A phenylalanine on a strand of the target, a bacterial nucleotidyl transferase domain-containing protein, offers a large aromatic surface to a binder. The surrounding site mixes small hydrophobic side chains with lysines and other polar residues. All structures and binding outcomes here come from computation, and none has been measured.

Target sequence: MRKLKAAGIILAAGQGKRMNSTISNKVTLNLGDKPMVKKTVEVLRKAGIKPIVIVVGFQKESVTNLFKNQKDIIFAEQHDRLGTAHAAQEGMRMLPKNVKDFFVVNGDDSAFYKPDIFDKLFSEHKKNKNAITFLTLRVKNPFGLGRIIRSRLGKVVAIFEEKDASEKQRRIKEINPGCYLFNIDFFRKNISKTPKSSVTGEFYIVSLIPLALKDGKKVEGIDAGHIPWRGVNTNEELEEATKIFLEFQKSES

The starting design is a 64-residue minibinder: MTKEEREEIKEEIKEYYEEYDDIFDYYLKILVGDGKTYDLDDDVLDEMDDDDLLFLHRIMKAIE

Computed backbone of the complex, before any changes:
């Protein structure tokens, strides 16, 4: 029986304006035969992650209606558009008191992860007593994705978003897909310390990484290399993700 | 840290800044904590305590 001693938080509050989804949350759009958020829940369940908190917001009923009467699913609500740090904080507040570590994943692009990715993250997290352990991937086209900056010794030093990256940094192929594992005591202590973006007015979960490093805490980016994965922010990207996902399912059978 | 050691650290940070100003900005937002972007000038570095200055130096040196 597959079992991880970790809870999971799914971020599903965002509007997804570029996908023209006005009556439902974008995470309810299908990836193959099922809504993306349903596939994300299946991924976490296969990894033995429980309970699962889904953070809802924009068109919240479109998401909550998919999971009625499911005992392992808890909903948290993000009422204000304050970013991923705020969304994750709302999710963390709904976790049972005995949770020591928890994953945070996106509701729209997390269908591609096999259980062994979560096993690897959790194993390294506990072995090294990390405050943060997160997934990194290598991709052919990193446009729009956070770029991983490592020291000469391979330690994560920074993550630069597309808008903040230099031309040299934009060529980096190692990216942040948004799959994190947090120690709950670290997260609780530090989430309110995340800075407000001067551009968006939002608070981003990725800012916990430099906060951890400044505080002398361990942070580990686990490079899983090249897996079939695609970020989903436009309808064109959803079409590409569907092709990749269907090919991925064939190889698993 | 001696006065001479502190001045050497500051000069090395200024040298790293020429290529890695974005790493400087990235961490300065955390160290100062007010969410503002600061240019590299003497006031910002002179206001840091020794621990923060050493941390900034280590991070920027590790990238080199």

The binder meets the target mainly through helices 2 and 4. Each candidate makes one replacement in the running best, initially the starting design, and is compared with it.

## Candidate 1: F55L

What happens when F55L puts a leucine in the binder's helix 4?

Prediction: The candidate ranks lower and is dropped. F55 packs against the target's L213 and K214, whereas the leucine version cannot be placed on the target with confidence. Leucine is still hydrophobic, but may lack the reach and flat face needed to cover both residues.

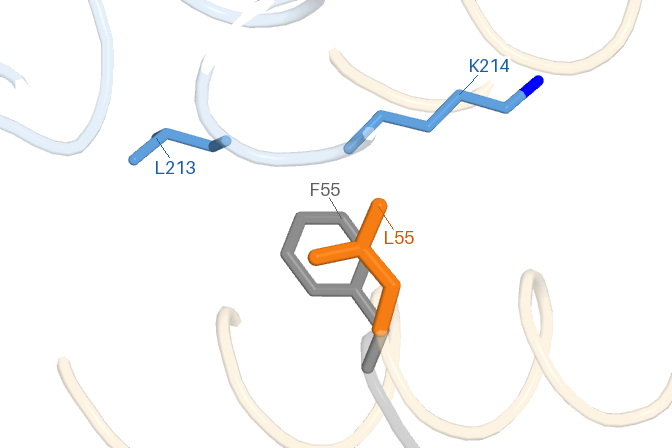
F55L beside the target's L213 and K214, with the old side chain gray, the new one orange and target residues blue. The close-ups each come from a single predicted structure, whose polar contacts are dashed; the description keeps to bonds found in a majority of the models.

## Candidate 2: L31S

How does L31S, a small polar replacement in helix 2, fare?

Prediction: It is predicted to destabilize the complex, so L31 stays. The leucine lies against the target's K214, whose long hydrocarbon stem can serve as a greasy surface. Serine is probably too short and polar to cover it, although its modelled pose is too uncertain to tell.

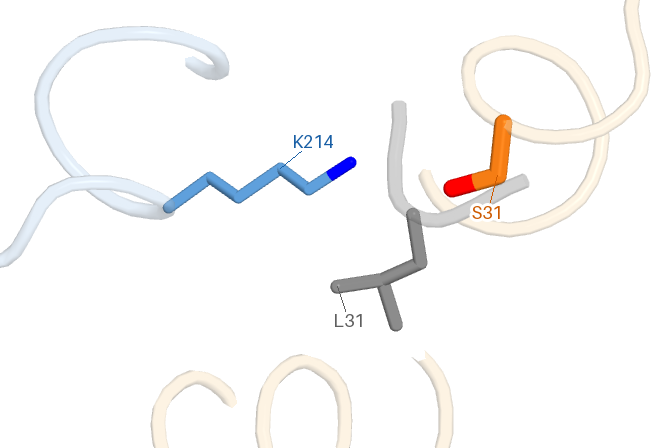
L31S near the target's K214.

## Candidate 3: F55Y

What does F55Y do by adding a hydroxyl to this ring in helix 4?

Prediction: It scores far below the running best and is discarded. The phenylalanine's fit against the target's L213 and K214 gives way to an unreliable pose. The hydroxyl may crowd its neighbors or be buried without a partner. Together with F55L, this suggests a need for both the right shape and a nonpolar surface.

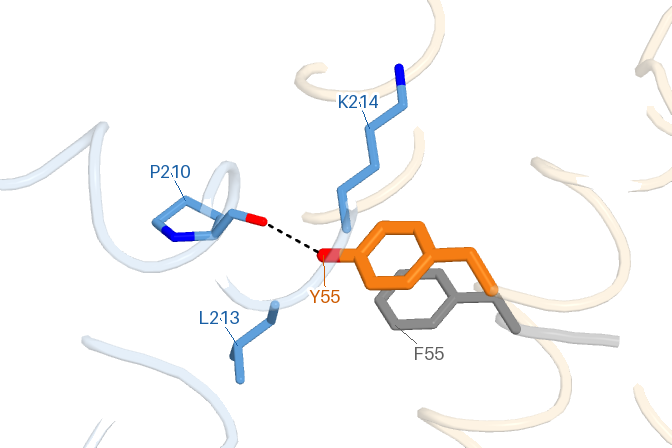
F55Y with the target's P210, L213 and K214.

## Candidate 4: I30E

What follows when I30E brings a negative charge into helix 2?

Prediction: The predicted effect is negative, and I30 is retained. Isoleucine nestles among the target's P195, P210 and L211, and no dependable arrangement emerges with glutamate. A carboxylate would likely pay to shed water in this nonpolar patch while matching its shape poorly.

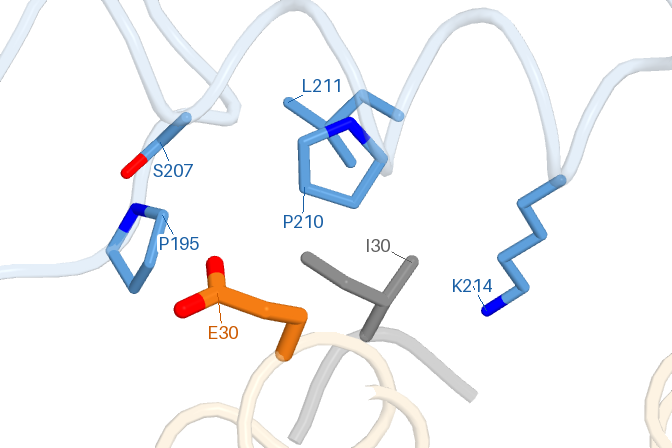
I30E with the target's P195, S207, P210, L211 and K214.

## Candidate 5: D49S

Does removing a charge from a binder loop with D49S matter?

Prediction: The ranking is essentially unchanged, and the running best stands. Neither aspartate nor serine keeps a steady contact with the target, which plausibly explains the indifference.

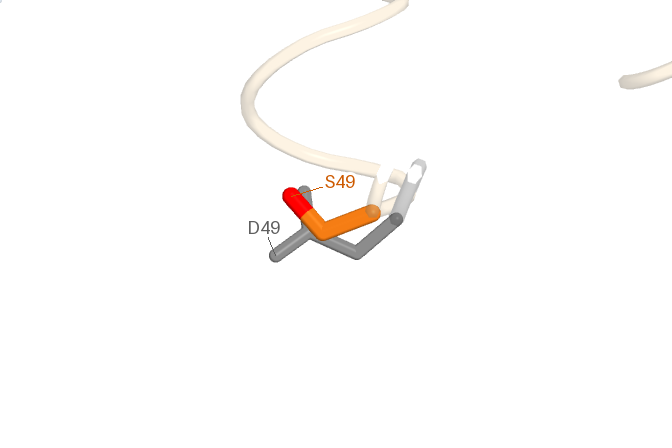
D49S, with no target residue near enough to draw.

## Candidate 6: I59V

What is the effect of I59V, which trims one carbon from a side chain in helix 4?

Prediction: It is predicted to diminish binding and is set aside. I59 rests on the target's V157, while the valine design has no well-defined pose. The shorter side chain may leave a gap, either at the interface or within the binder.

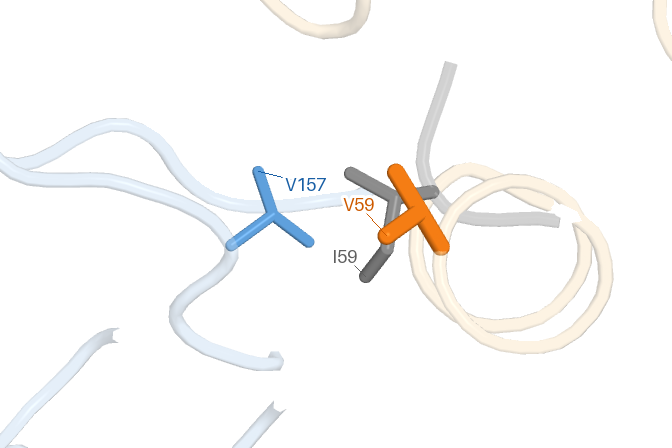
I59V beside the target's V157.

## Candidate 7: D52G

How does the design respond when D52G removes a side chain from helix 4?

Prediction: It ranks lower, so D52 remains. The aspartate only grazes the target's K214, too little to explain the result or the uncertain placement of the glycine design. Glycine may loosen the helix, and it also removes a negative charge near the lysine.

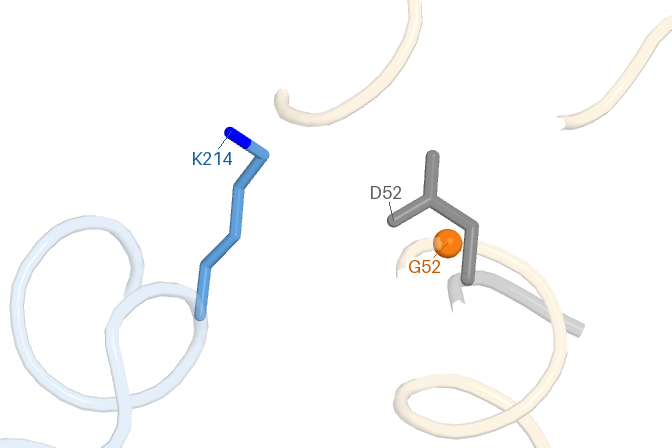
D52G near the target's K214.

## Candidate 8: I30L

What comes of I30L, which swaps isomers in helix 2?

Prediction: This candidate scores below the running best and is not kept. Isoleucine's packing on the target's P195, P210 and L211 has no trustworthy counterpart with leucine. Since the two match in size and hydrophobicity, the position of the branch seems to matter.

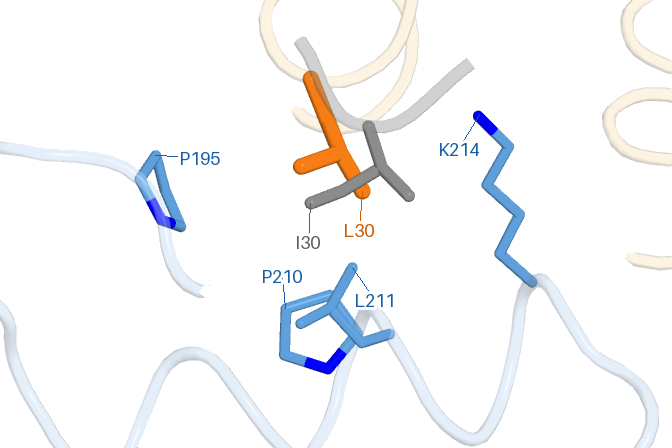
I30L with the target's P195, P210, L211 and K214.

## Candidate 9: E64R

What happens when E64R reverses the side-chain charge of the binder's last residue?

Prediction: The predicted effect is neutral, and E64 stays. Both versions form a hydrogen bond to the target's R152 through the binder's backbone. Such a bond needs no particular side chain, which probably explains the tolerance.

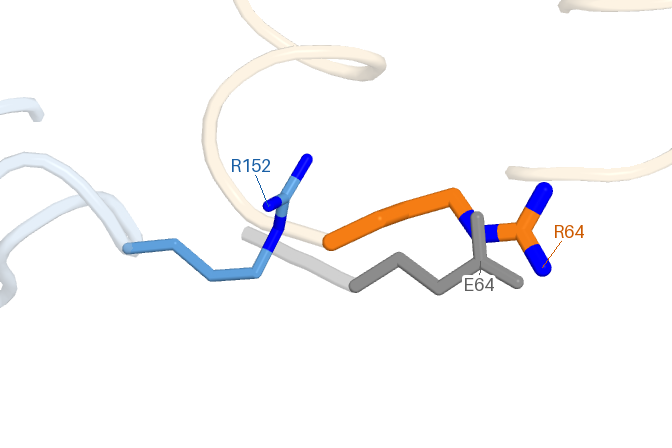
E64R beside the target's R152.

## Candidate 10: L31N

How does L31N, which places an amide in helix 2, compare?

Prediction: The replacement is predicted to destabilize the complex and is dropped. Leucine packs on the target's K214, but with asparagine the binder's position is in doubt. Asparagine is closer to leucine in size than serine is, so the loss of nonpolar surface is a likely common cause.

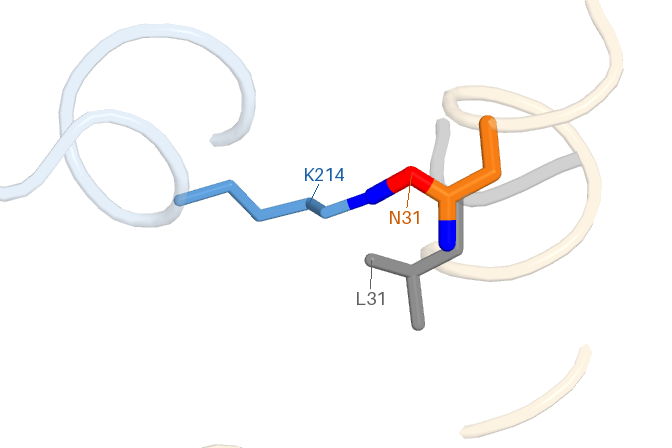
L31N near the target's K214.

## Candidate 11: I59F

What does I59F do by introducing an aromatic ring into helix 4?

Prediction: It ranks far lower, and I59 is kept. Isoleucine touches the target's V157, whereas the phenylalanine design yields no convincing pose. With valine also disfavored, this design seems to have room for a side chain of about isoleucine's size here.

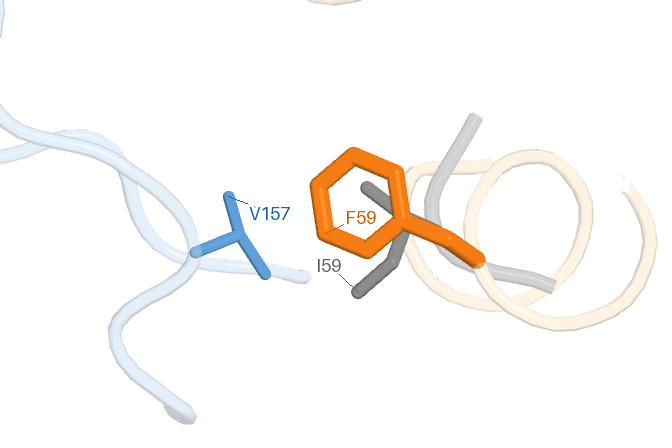
I59F beside the target's V157.

## Candidate 12: D22N

What results when D22N turns an acid in helix 2 into its amide?

Prediction: It is predicted to boost binding greatly and becomes the running best. Like aspartate, asparagine packs on the target's F160 and hydrogen-bonds to its Q169, but it adds a hydrogen bond to the backbone of the target's D164. The amide can donate to a backbone carbonyl, as a charged carboxylate cannot, and it may also relieve repulsion from D164. Elsewhere, the binder's I59 loses its contact with the target's V157.

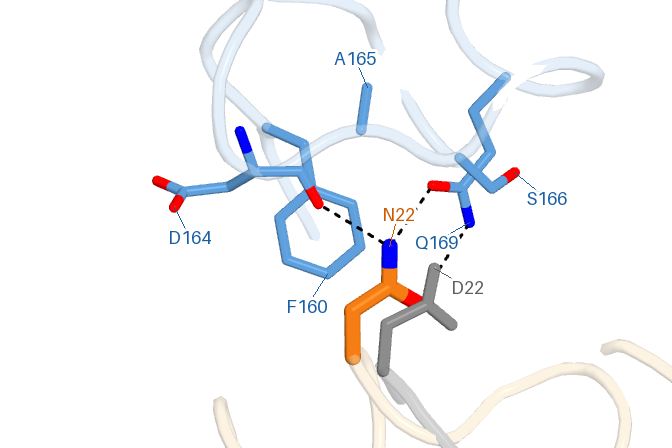
D22N with the target's F160, D164, A165, S166 and Q169.

## Candidate 13: Y26L

With N22 in place, how does Y26L, an aliphatic replacement in helix 2, fare?

Prediction: It ranks higher and is carried forward as the new running best. Tyrosine packs on the target's A158, F160 and P210, and leucine keeps F160 and P210. Leucine also cannot make the side-chain hydrogen bond that tyrosine offers the target's I159 backbone in the starting design. These contacts do not explain the gain, though a smaller nonpolar residue may settle more easily.

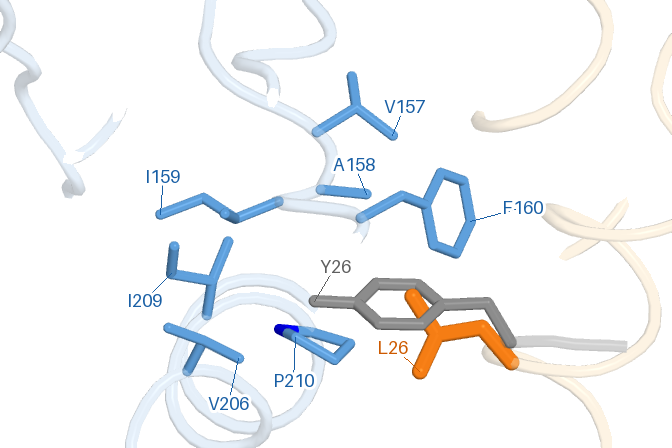
Y26L with the target's V157, A158, I159, F160, V206, I209 and P210.

## Candidate 14: A62G

What changes when A62G removes a methyl group near the end of helix 4?

Prediction: The candidate scores about level with the running best and is not adopted. Alanine and glycine both make a backbone-to-backbone hydrogen bond with the target's R152, so the methyl appears dispensable. Elsewhere, the binder's I30 gains packing on the target's K214, while the salt bridge that the binder's D52 makes to that lysine in the running best is lost.

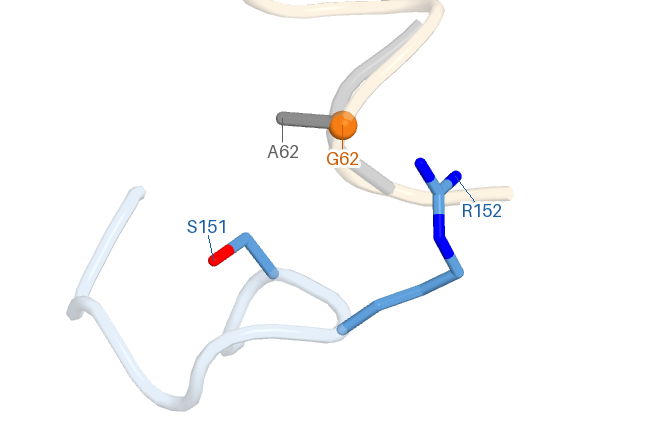
A62G with the target's S151 and R152.

## Candidate 15: L31F

What is the outcome of L31F, a larger hydrophobic replacement in helix 2?

Prediction: The predicted effect is strongly negative, so L31 stays. Phenylalanine still packs on the target's K214, and the binder's I59 regains contact with the target's V157. However, the binder's Y27 stops packing on V157, and its E64 loses the backbone hydrogen bond to the target's R152. The ring may shift the whole binder, which suggests that size matters here as well as hydrophobicity.

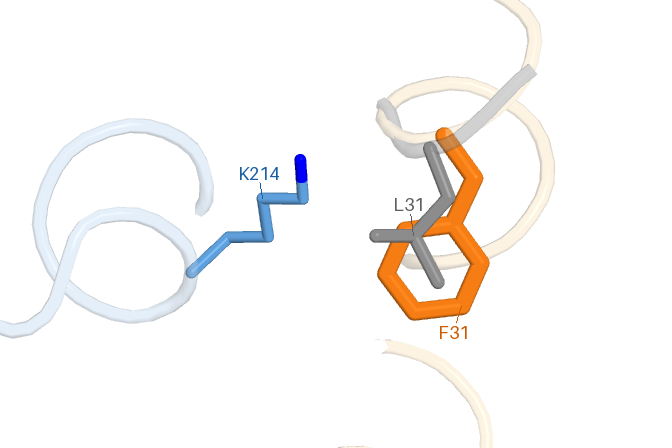
L31F beside the target's K214.

## What the predictions favor

The best design overall carries D22N and Y26L. It ranks far above the start, and its interface is predicted with confidence.

Final sequence: MTKEEREEIKEEIKEYYEEYDNIFDLYLKILVGDGKTYDLDDDVLDEMDDDDLLFLHRIMKAIE

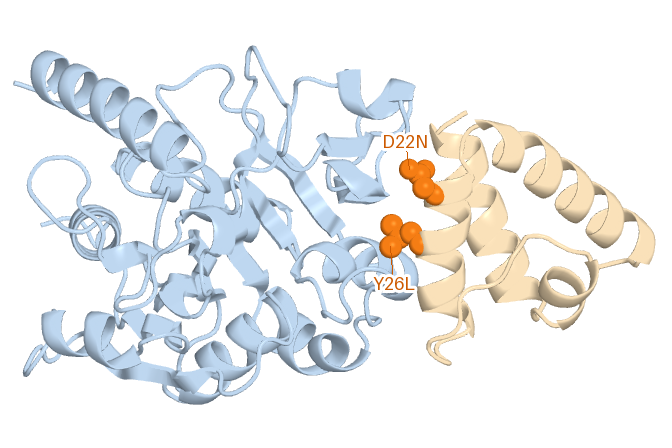
The final complex, with the target pale blue, the binder pale orange and the side chains that differ from the start as orange spheres.

Around the target's F160, the predictions favor a neutral amide at binder position 22, hydrogen-bonding to Q169 and the D164 backbone, and leucine over tyrosine at 26. Along the target's hydrophobic patch, they favor closely fitted nonpolar side chains on the binder: I30 against P195, P210 and L211, L31 against K214, and F55 against L213 and K214. Isoleucine is also preferred at 59, although this is tested only before its V157 contact disappears.

In the final model, the binder's I23 also packs on F160, Y27 on V157 and P210, and I63 on V157. The binder's E19 forms a salt bridge with K168, and its K29 hydrogen-bonds to the K196 backbone. None of these binder positions is varied, so their preferences are unknown.

The predictions favor keeping aspartate over glycine at binder position 52, opposite K214, and tolerate the replacements tried at 49, 62 and 64. They argue against polar groups at 30, 31 and 55, against extra bulk at 31 and 59, and against assuming that a similar hydrophobic residue will fit equally well.